# Varying an antibody Fv against a Bacillus CoA-binding domain-containing protein

The antibody covers a patch of helices and loops on its target, a CoA-binding domain-containing protein from Bacillus. Several arginines lie on this surface, among polar, acidic and hydrophobic side chains.

Target sequence, possibly one domain of the protein: MELLILKGCSRQRTRTFIVGTNTRHARELWQDLKKRFPQYKYPQFVSMNPAKLDGVNPSETVLILLPGYSRNPIINCYEFQWLKENAIEVIHINEEEIK

Starting Fv: VH: QVQLVESGGGVVQPGRSLRLSCAASGFTFSNAYMHWVRQAPGKGLEWVAVILAFGDNTYSVDSVKGRFTISRDNSKNTLFLQMNSLRAEDTAVYYCAKTYYDDETDETTTVWGQGTTVTVSS VL: QSVLTQPPSVSAAPGQKVTISCSGSSSNIYVNLVSWYQQLPGTAPKLLIYDNDYRQSGIPDRFSGSKSGTSTTLGITGLQTGDEADYYCGTYDYSSDIDVFGGGTKLTVL

A model of the two together, with the target as the first chain:
Amino acid sequence: MELLILKGCSRQRTRTFIVGTNTRHARELWQDLKKRFPQYKYPQFVSMNPAKLDGVNPSETVLILLPGYSRNPIINCYEFQWLKENAIEVIHINEEEIK
Amino acid sequence: QVQLVESGGGVVQPGRSLRLSCAASGFTFSNAYMHWVRQAPGKGLEWVAVILAFGDNTYSVDSVKGRFTISRDNSKNTLFLQMNSLRAEDTAVYYCAKTYYDDETDETTTVWGQGTTVTVSS
Amino acid sequence: QSVLTQPPSVSAAPGQKVTISCSGSSSNIYVNLVSWYQQLPGTAPKLLIYDNDYRQSGIPDRFSGSKSGTSTTLGITGLQTGDEADYYCGTYDYSSDIDVFGGGTKLTVL
Repeated sequence: MELLILKGCSRQRTRTFIVGTNTRHARELWQDLKKRFPQYKYPQFVSMNPAKLDGVNPSETVLILLPGYSRNPIINCYEFQWLKENAIEVIHINEEEIK
Repeated sequence: QVQLVESGGGVVQPGRSLRLSCAASGFTFSNAYMHWVRQAPGKGLEWVAVILAFGDNTYSVDSVKGRFTISRDNSKNTLFLQMNSLRAEDTAVYYCAKTYYDDETDETTTVWGQGTTVTVSS
Repeated sequence: QSVLTQPPSVSAAPGQKVTISCSGSSSNIYVNLVSWYQQLPGTAPKLLIYDNDYRQSGIPDRFSGSKSGTSTTLGITGLQTGDEADYYCGTYDYSSDIDVFGGGTKLTVL
């Protein structure tokens, strides 16, 4: 029983990264979206600063791309491009999906 | 502190070219979105083009696509607008502007230059 | 026509308040952050409000912004003659993939 509880904690190894035009935009849109995506409880919001992606393991990462993410300068950084290429899943959210 | 100084405007005939420059100081140029915005005489603001921080990603209004090219030289802290095949409707004051979003403070900063005038007439 | 619609002009007396509206769509104001700019006669524009309702540093608190649905509003209280200017809303538009401005609103302080 206790081993199953610890396994349940280990299933939270997947990290969710949210990319909007900036971190404020991403947080604002995510408030509307999070009820529809309860499996992503502790998202991290991606800033333009590539140092914030240091040590991120793509094989444990889900990447959520919000409308306008292409305006975030992080898209020009190797750290983000590599993360996007190698993430477990890359989810594109259209503006029609935000209410 | 932050300064943007446009230059390169002038009077030209339709079909000619001009290159505008914007000299920047007082901030880390490579971290900023750089914009060109124009204003025709007696008219409102029109966004012309933007170049993202850290790269070559550019976006422009349809009326200038294929004729105008926005570019930057981060080593010289300079933004450019190459304007080819100029038309009378391109007559305007051209402003350069910078936008920076600080992820640590959640503050947006936008600063405008003084503008440079382009007149396209026969 | 501008993608973002503003009234062409508004007016009020010194000390009064005024609101300036900006109407957009689901491809711009609804899903993105809005800025407001002031352009005094003969000068370059300057930023007043960013991210819908935050004041730029140095802007008095009598300037305010708000957003509801596909519309945004600039509020100005305690009007001064120095507030006579053109005011523009601006945001990113996903349908055209470029930044857009409203047509501008001329404020007259009578």

Every structure and effect on binding here is computed by a structure prediction model, not measured. Numbering is sequential along each chain rather than following an antibody scheme. Antibody residues are labelled heavy or light, and all others belong to the target.

## Trial 1: heavy p.Asp103Tyr + light p.Leu33Arg + light p.Tyr92Gln

The starting Fv is the first parent sequence. Its heavy Asp103 (CDR-H3) rests against target Ser47, light Leu33 (CDR-L1) against His25, and light Tyr92 (CDR-L3) against Arg71. With all three replaced, the model rates binding less likely and cannot place the antibody reliably. Added positive charge near target arginines may contribute, but no mutation can be singled out.

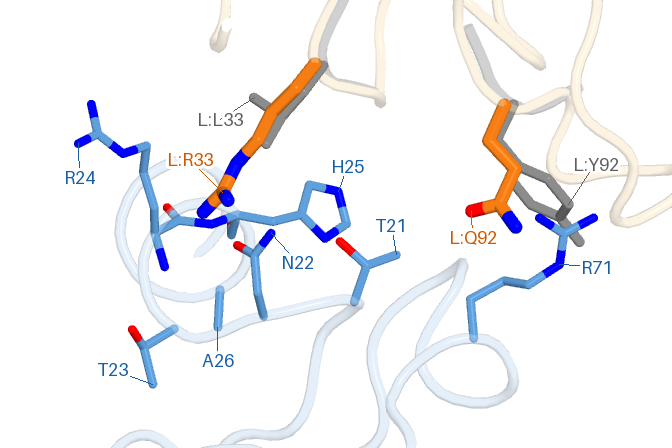
Light p.Leu33Arg + light p.Tyr92Gln are overlaid on the parent's pose near target His25 and Arg71, with old side chains gray, new ones orange and target residues blue. In every panel, a dashed line is a polar contact in that particular model; the text goes by what most predictions agree on, which may be fewer bonds.

## Trial 2: light p.Tyr92Leu + light p.Tyr94Ser

In CDR-L3, light Tyr92 meets target Arg71, and light Tyr94 lies against Pro67 and Glu95. This variant is far more likely to bind, by the model, and becomes the parent sequence. Leucine keeps the Arg71 contact, while serine only grazes Pro67, Gly68 and Glu95. Less bulk may let the loop settle better, though either mutation could be responsible.

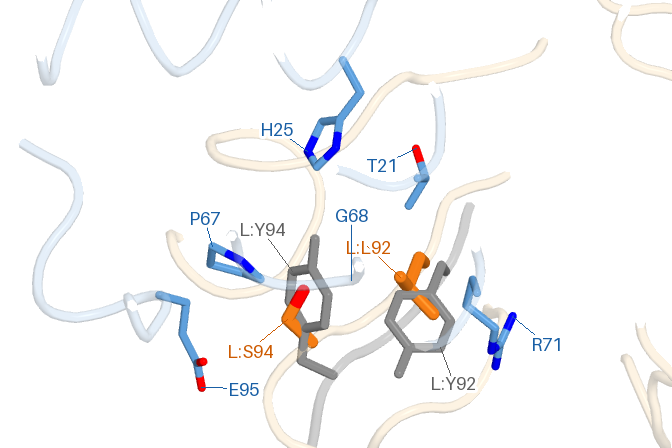
Light p.Tyr92Leu + light p.Tyr94Ser appear beside target Pro67, Gly68, Arg71 and Glu95.

## Trial 3: heavy p.Gly55Asn + light p.Leu92Tyr + light p.Asp99Trp

Heavy Gly55 (CDR-H2) brushes target Asn76. Light Leu92 contacts Arg71, with which light Asp99 (CDR-L3) forms a salt bridge. Predicted binding becomes far less likely, and the parent stays. No dependable pose emerges, but crowding Arg71 with rings while removing an acidic partner is a plausible cause.

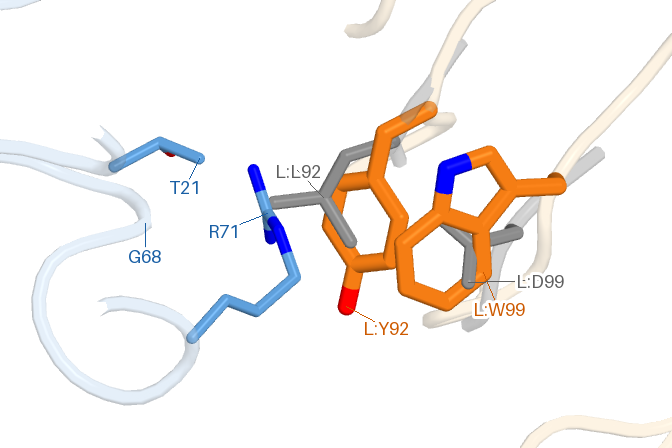
Light p.Leu92Tyr + light p.Asp99Trp are shown with target Thr21, Gly68 and Arg71.

## Trial 4: heavy p.Tyr101His

Heavy Tyr101 (CDR-H3) leans on target Asn22 and hydrogen-bonds to Thr23. The model finds the variant about as likely to bind, so the parent is kept. Histidine both touches and hydrogen-bonds to Asn22, suggesting an even exchange of polar contacts.

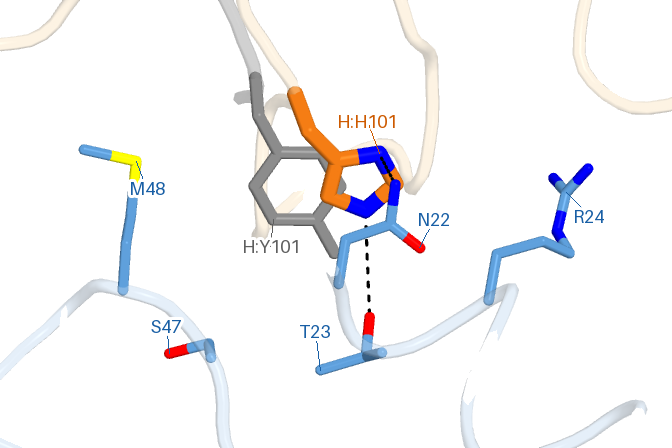
Heavy p.Tyr101His is drawn with target Asn22, Thr23 and Arg24.

## Trial 5: heavy p.Asp106Lys

Heavy Asp106 (CDR-H3) makes a hydrogen bond to target Thr23 and a salt bridge with Arg27. The lysine variant is less likely to bind, by the model, and is set aside. It still bonds to Thr23 and gains a backbone hydrogen bond to Arg24, but loses the salt bridge. Positive charge probably sits poorly beside two arginines.

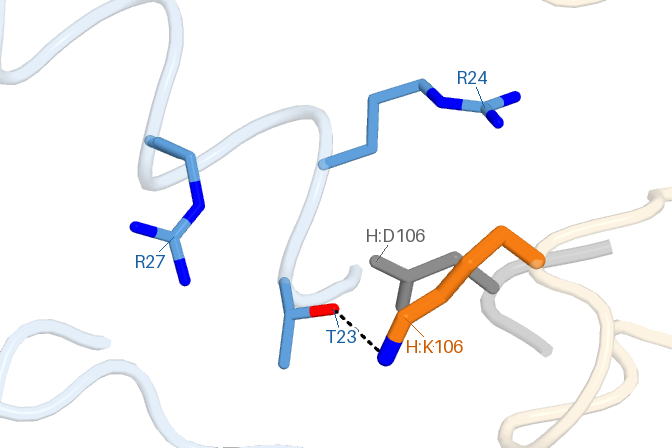
Heavy p.Asp106Lys appears with target Thr23, Arg24 and Arg27.

## Trial 6: heavy p.Tyr59Trp + heavy p.Tyr101Asn + heavy p.Asp106Val

Heavy Tyr59 (CDR-H2) covers target Ser70 and Arg71 and hydrogen-bonds to the Ser70 backbone. Heavy Tyr101 engages Asn22 and Thr23, and heavy Asp106 engages Thr23 and Arg27. The modelled likelihood of binding hardly moves, and the parent remains.

Tryptophan preserves the packing, asparagine makes a backbone hydrogen bond to Asn22, and valine finds no lasting partner. Gains elsewhere, including a hydrogen bond from heavy Asp103 to target Thr23, may offset the lost salt bridge.

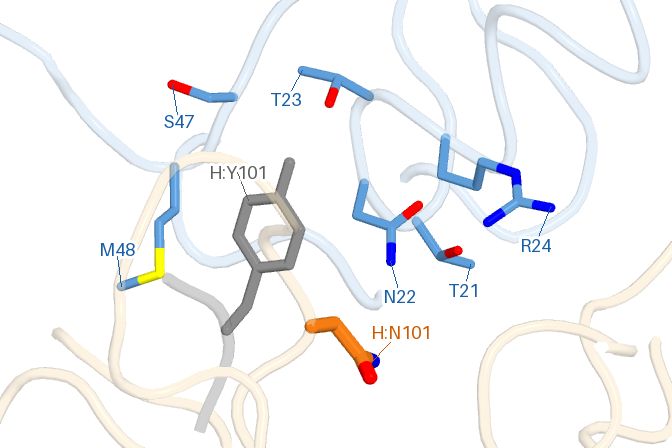
Heavy p.Tyr101Asn is shown near target Asn22, Thr23 and Arg24.

## Trial 7: heavy p.Ala53Phe + light p.Val31Trp + light p.Asp97Trp

Heavy Ala53 (CDR-H2) contacts target Pro73 and Asn76, and light Val31 (CDR-L1) meets His25, Glu95 and Ile98. Light Asp97 (CDR-L3) holds Arg71 through a backbone hydrogen bond and a salt bridge. By the model, this variant is far less likely to bind, and it is dropped. Its pose is uncertain, so overcrowding by three large rings and loss of an acid are only possible explanations.

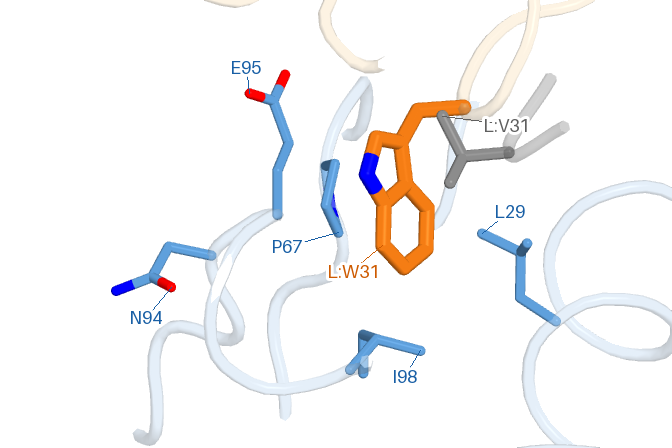
Light p.Val31Trp is drawn among target Leu29, Pro67, Glu95 and Ile98.

## Trial 8: light p.Ser94Gln + light p.Asp97Asn

Light Ser94 skims target Pro67, Gly68 and Glu95, while light Asp97 pairs with Arg71. The mutations make binding less likely in the model and are not kept. Glutamine adds packing and a hydrogen bond to the Gly68 backbone. Asparagine retains the backbone bond to Arg71 but loses the salt bridge, which may outweigh those gains. Renewed bulk at light position 94 could also be costly.

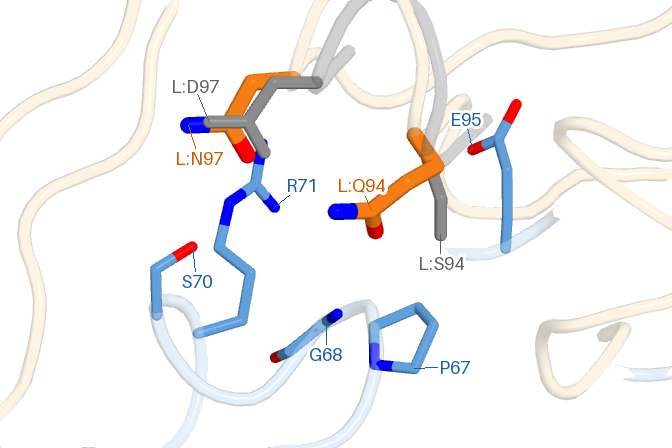
Light p.Ser94Gln + light p.Asp97Asn appear with target Pro67, Gly68, Arg71 and Glu95.

## Trial 9: light p.Tyr54Asn + light p.Leu92Tyr

Light Tyr54 (CDR-L2) lies against target Arg24, and light Leu92 against Arg71. The model judges this variant less likely to bind, leaving the parent in place. Asparagine scarcely reaches Arg24, although light Asp53 gains a salt bridge there, and the restored tyrosine touches Gly68 and Arg71. The cost may come from removing one ring, adding the other, or both.

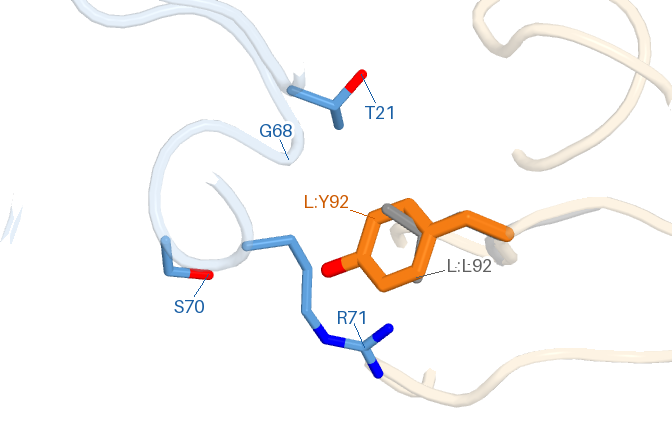
Light p.Leu92Tyr is shown beside target Gly68, Ser70 and Arg71.

## Trial 10: heavy p.Gly55Asp + heavy p.Asp103Lys + light p.Tyr30Ile

Heavy Gly55 grazes target Asn76, heavy Asp103 touches Ser47, and light Tyr30 (CDR-L1) covers Ile98 and Lys99. Binding is predicted to be less likely, so the parent stands. Aspartate has no stable contact, lysine meets Met48, and isoleucine only brushes Leu29. Heavy Leu52 and heavy Ala53 also lose packing, so the penalty may be spread over both chains.

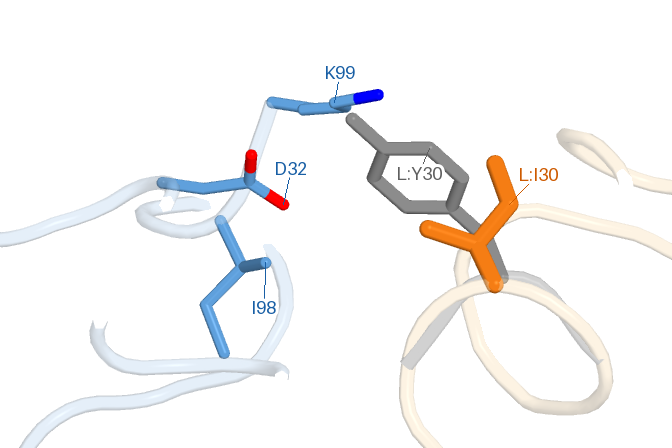
Light p.Tyr30Ile is drawn with target Asp32, Ile98 and Lys99.

## Trial 11: heavy p.Asp106Glu

Heavy Asp106, the partner of target Thr23 and Arg27, is lengthened by one methylene group. The variant is more likely to bind, by the model, and becomes the parent sequence. Glutamate keeps both interactions and rests against Arg24, while heavy Glu104 gains a salt bridge with Lys52. Set beside the lysine variant, this suggests that extra reach helps when the charge stays negative.

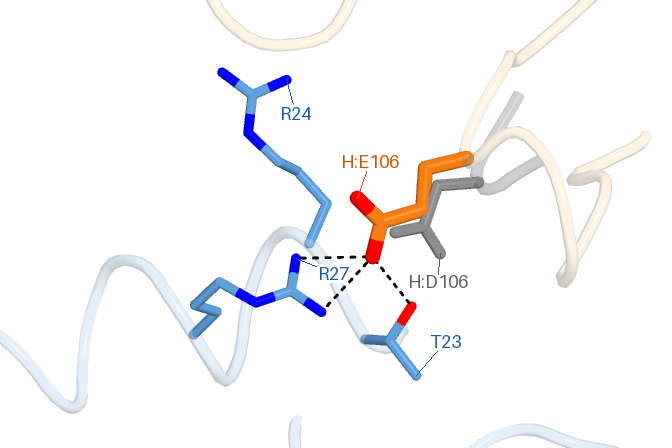
Heavy p.Asp106Glu appears with target Thr23, Arg24 and Arg27.

## Trial 12: light p.Asn32Ser

Light Asn32 (CDR-L1) hydrogen-bonds to target His25. Serine leaves predicted binding about as likely, and the parent is retained. The shorter side chain loses that bond, but new hydrogen bonds from light Ser94 and light Ser95 to target Glu95 may compensate.

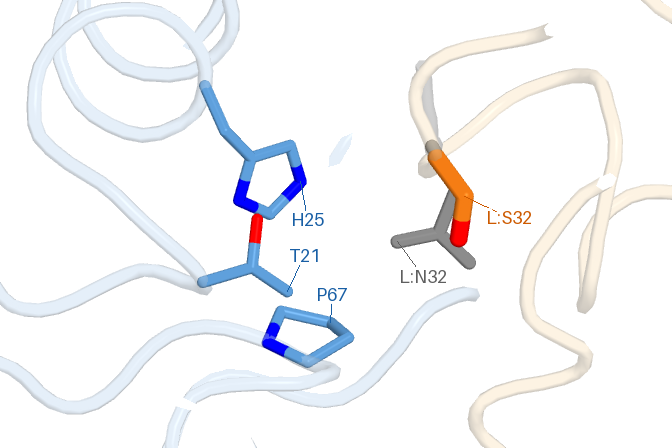
Light p.Asn32Ser is shown near target Thr21, His25 and Pro67.

## Trial 13: heavy p.Gly55Ile + heavy p.Tyr59Lys

Heavy Gly55 lightly touches target Asn76, and heavy Tyr59 spans Ser70 and Arg71. The model makes this variant less likely to bind, and it is discarded. Isoleucine adds little, lysine holds no steady contact, and heavy Tyr33 (CDR-H1) loses its contacts with Arg71 and Pro73. Since tryptophan is tolerated at heavy position 59 in trial 6, the missing ring is a plausible cause, though replacing the flexible glycine may also matter.

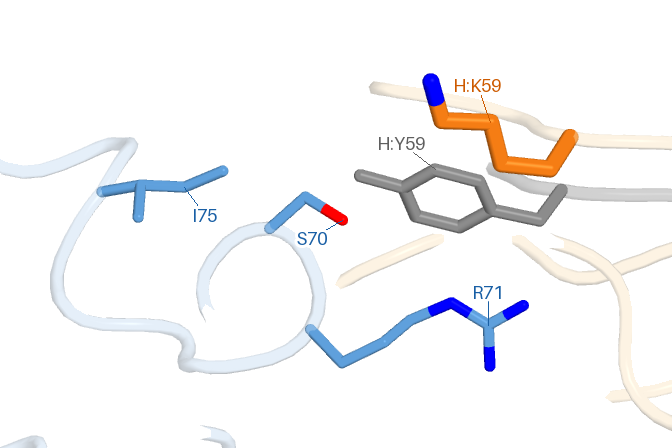
Heavy p.Tyr59Lys is drawn beside target Ser70, Arg71 and Ile75.

## Trial 14: heavy p.Ala53Pro

Heavy Ala53 sits against target Pro73. Proline makes binding more likely in the model, and this variant becomes the parent sequence. The Pro73 contact persists, joined by a backbone hydrogen bond to Asn76. The compact ring may hold CDR-H2 in a suitable shape without much added bulk.

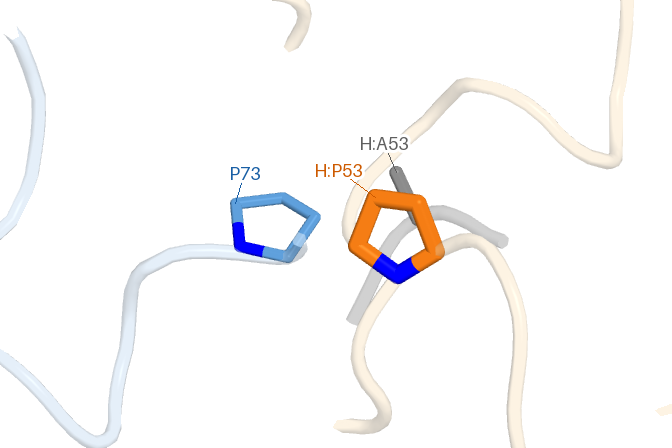
Heavy p.Ala53Pro appears next to target Pro73.

## Trial 15: heavy p.Phe54Ile + light p.Tyr30Arg + light p.Asn32Ser

Heavy Phe54 (CDR-H2) contacts target Met48 and Pro73, light Tyr30 covers Ile98 and Lys99, and light Asn32 bonds to His25. The combination is more likely to bind, by the model, and is carried forward.

Isoleucine keeps both hydrophobic contacts, arginine hydrogen-bonds to the Ile98 backbone while touching Lys99, and serine just reaches His25. The serine mutation alone changes little in trial 12, so the gain probably involves one or both of the others.

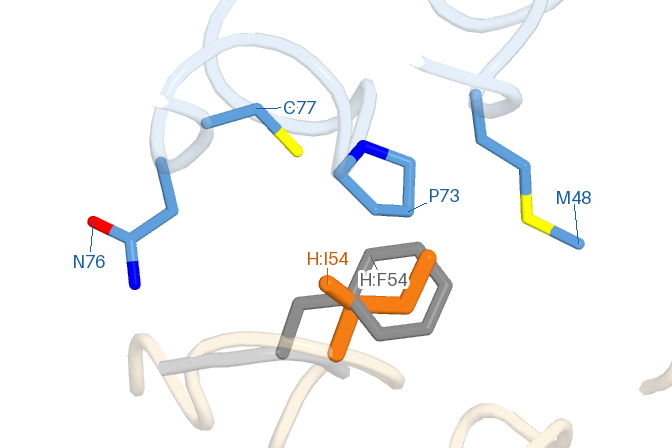
Heavy p.Phe54Ile is shown with target Met48, Pro73, Asn76 and Cys77.

## The resulting Fv and the target's preferences

The best design combines heavy p.Ala53Pro + heavy p.Phe54Ile + heavy p.Asp106Glu + light p.Tyr30Arg + light p.Asn32Ser + light p.Tyr92Leu + light p.Tyr94Ser. By the model, it is far more likely to bind than the starting Fv, and its interface is predicted with confidence.

Final Fv: VH: QVQLVESGGGVVQPGRSLRLSCAASGFTFSNAYMHWVRQAPGKGLEWVAVILPIGDNTYSVDSVKGRFTISRDNSKNTLFLQMNSLRAEDTAVYYCAKTYYDDETEETTTVWGQGTTVTVSS VL: QSVLTQPPSVSAAPGQKVTISCSGSSSNIRVSLVSWYQQLPGTAPKLLIYDNDYRQSGIPDRFSGSKSGTSTTLGITGLQTGDEADYYCGTLDSSSDIDVFGGGTKLTVL

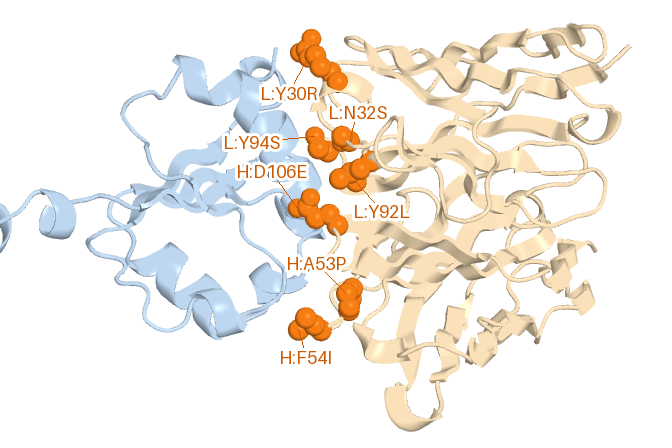
The whole complex shows the target in pale blue and the antibody in pale orange, with side chains that differ from the start as orange spheres.

The predictions favor surrounding the target's arginines with acids and packing side chains. Target Arg71 pairs with light Asp97 and light Asp99, flanked by light Leu92, heavy Leu52 and an aromatic ring at heavy position 59. Target Arg24 and Arg27 suit glutamate at heavy position 106, with light Asp51 and light Tyr54 also engaging Arg24.

Over target Met48 and Pro73, the model favors proline at heavy position 53 beside a hydrophobic residue at 54. The favored light chain has a small serine at position 94 and a side chain at 30 long enough to reach target Ile98 and Lys99. Heavy position 101 and light position 32 tolerate the smaller polar residues tried.

The predictions argue against positive charge at heavy position 106. On the weaker evidence of combined mutations, they also discourage removing the CDR-L3 acids, replacing heavy Gly55, and placing large rings at heavy position 53 or light positions 31, 92 and 94.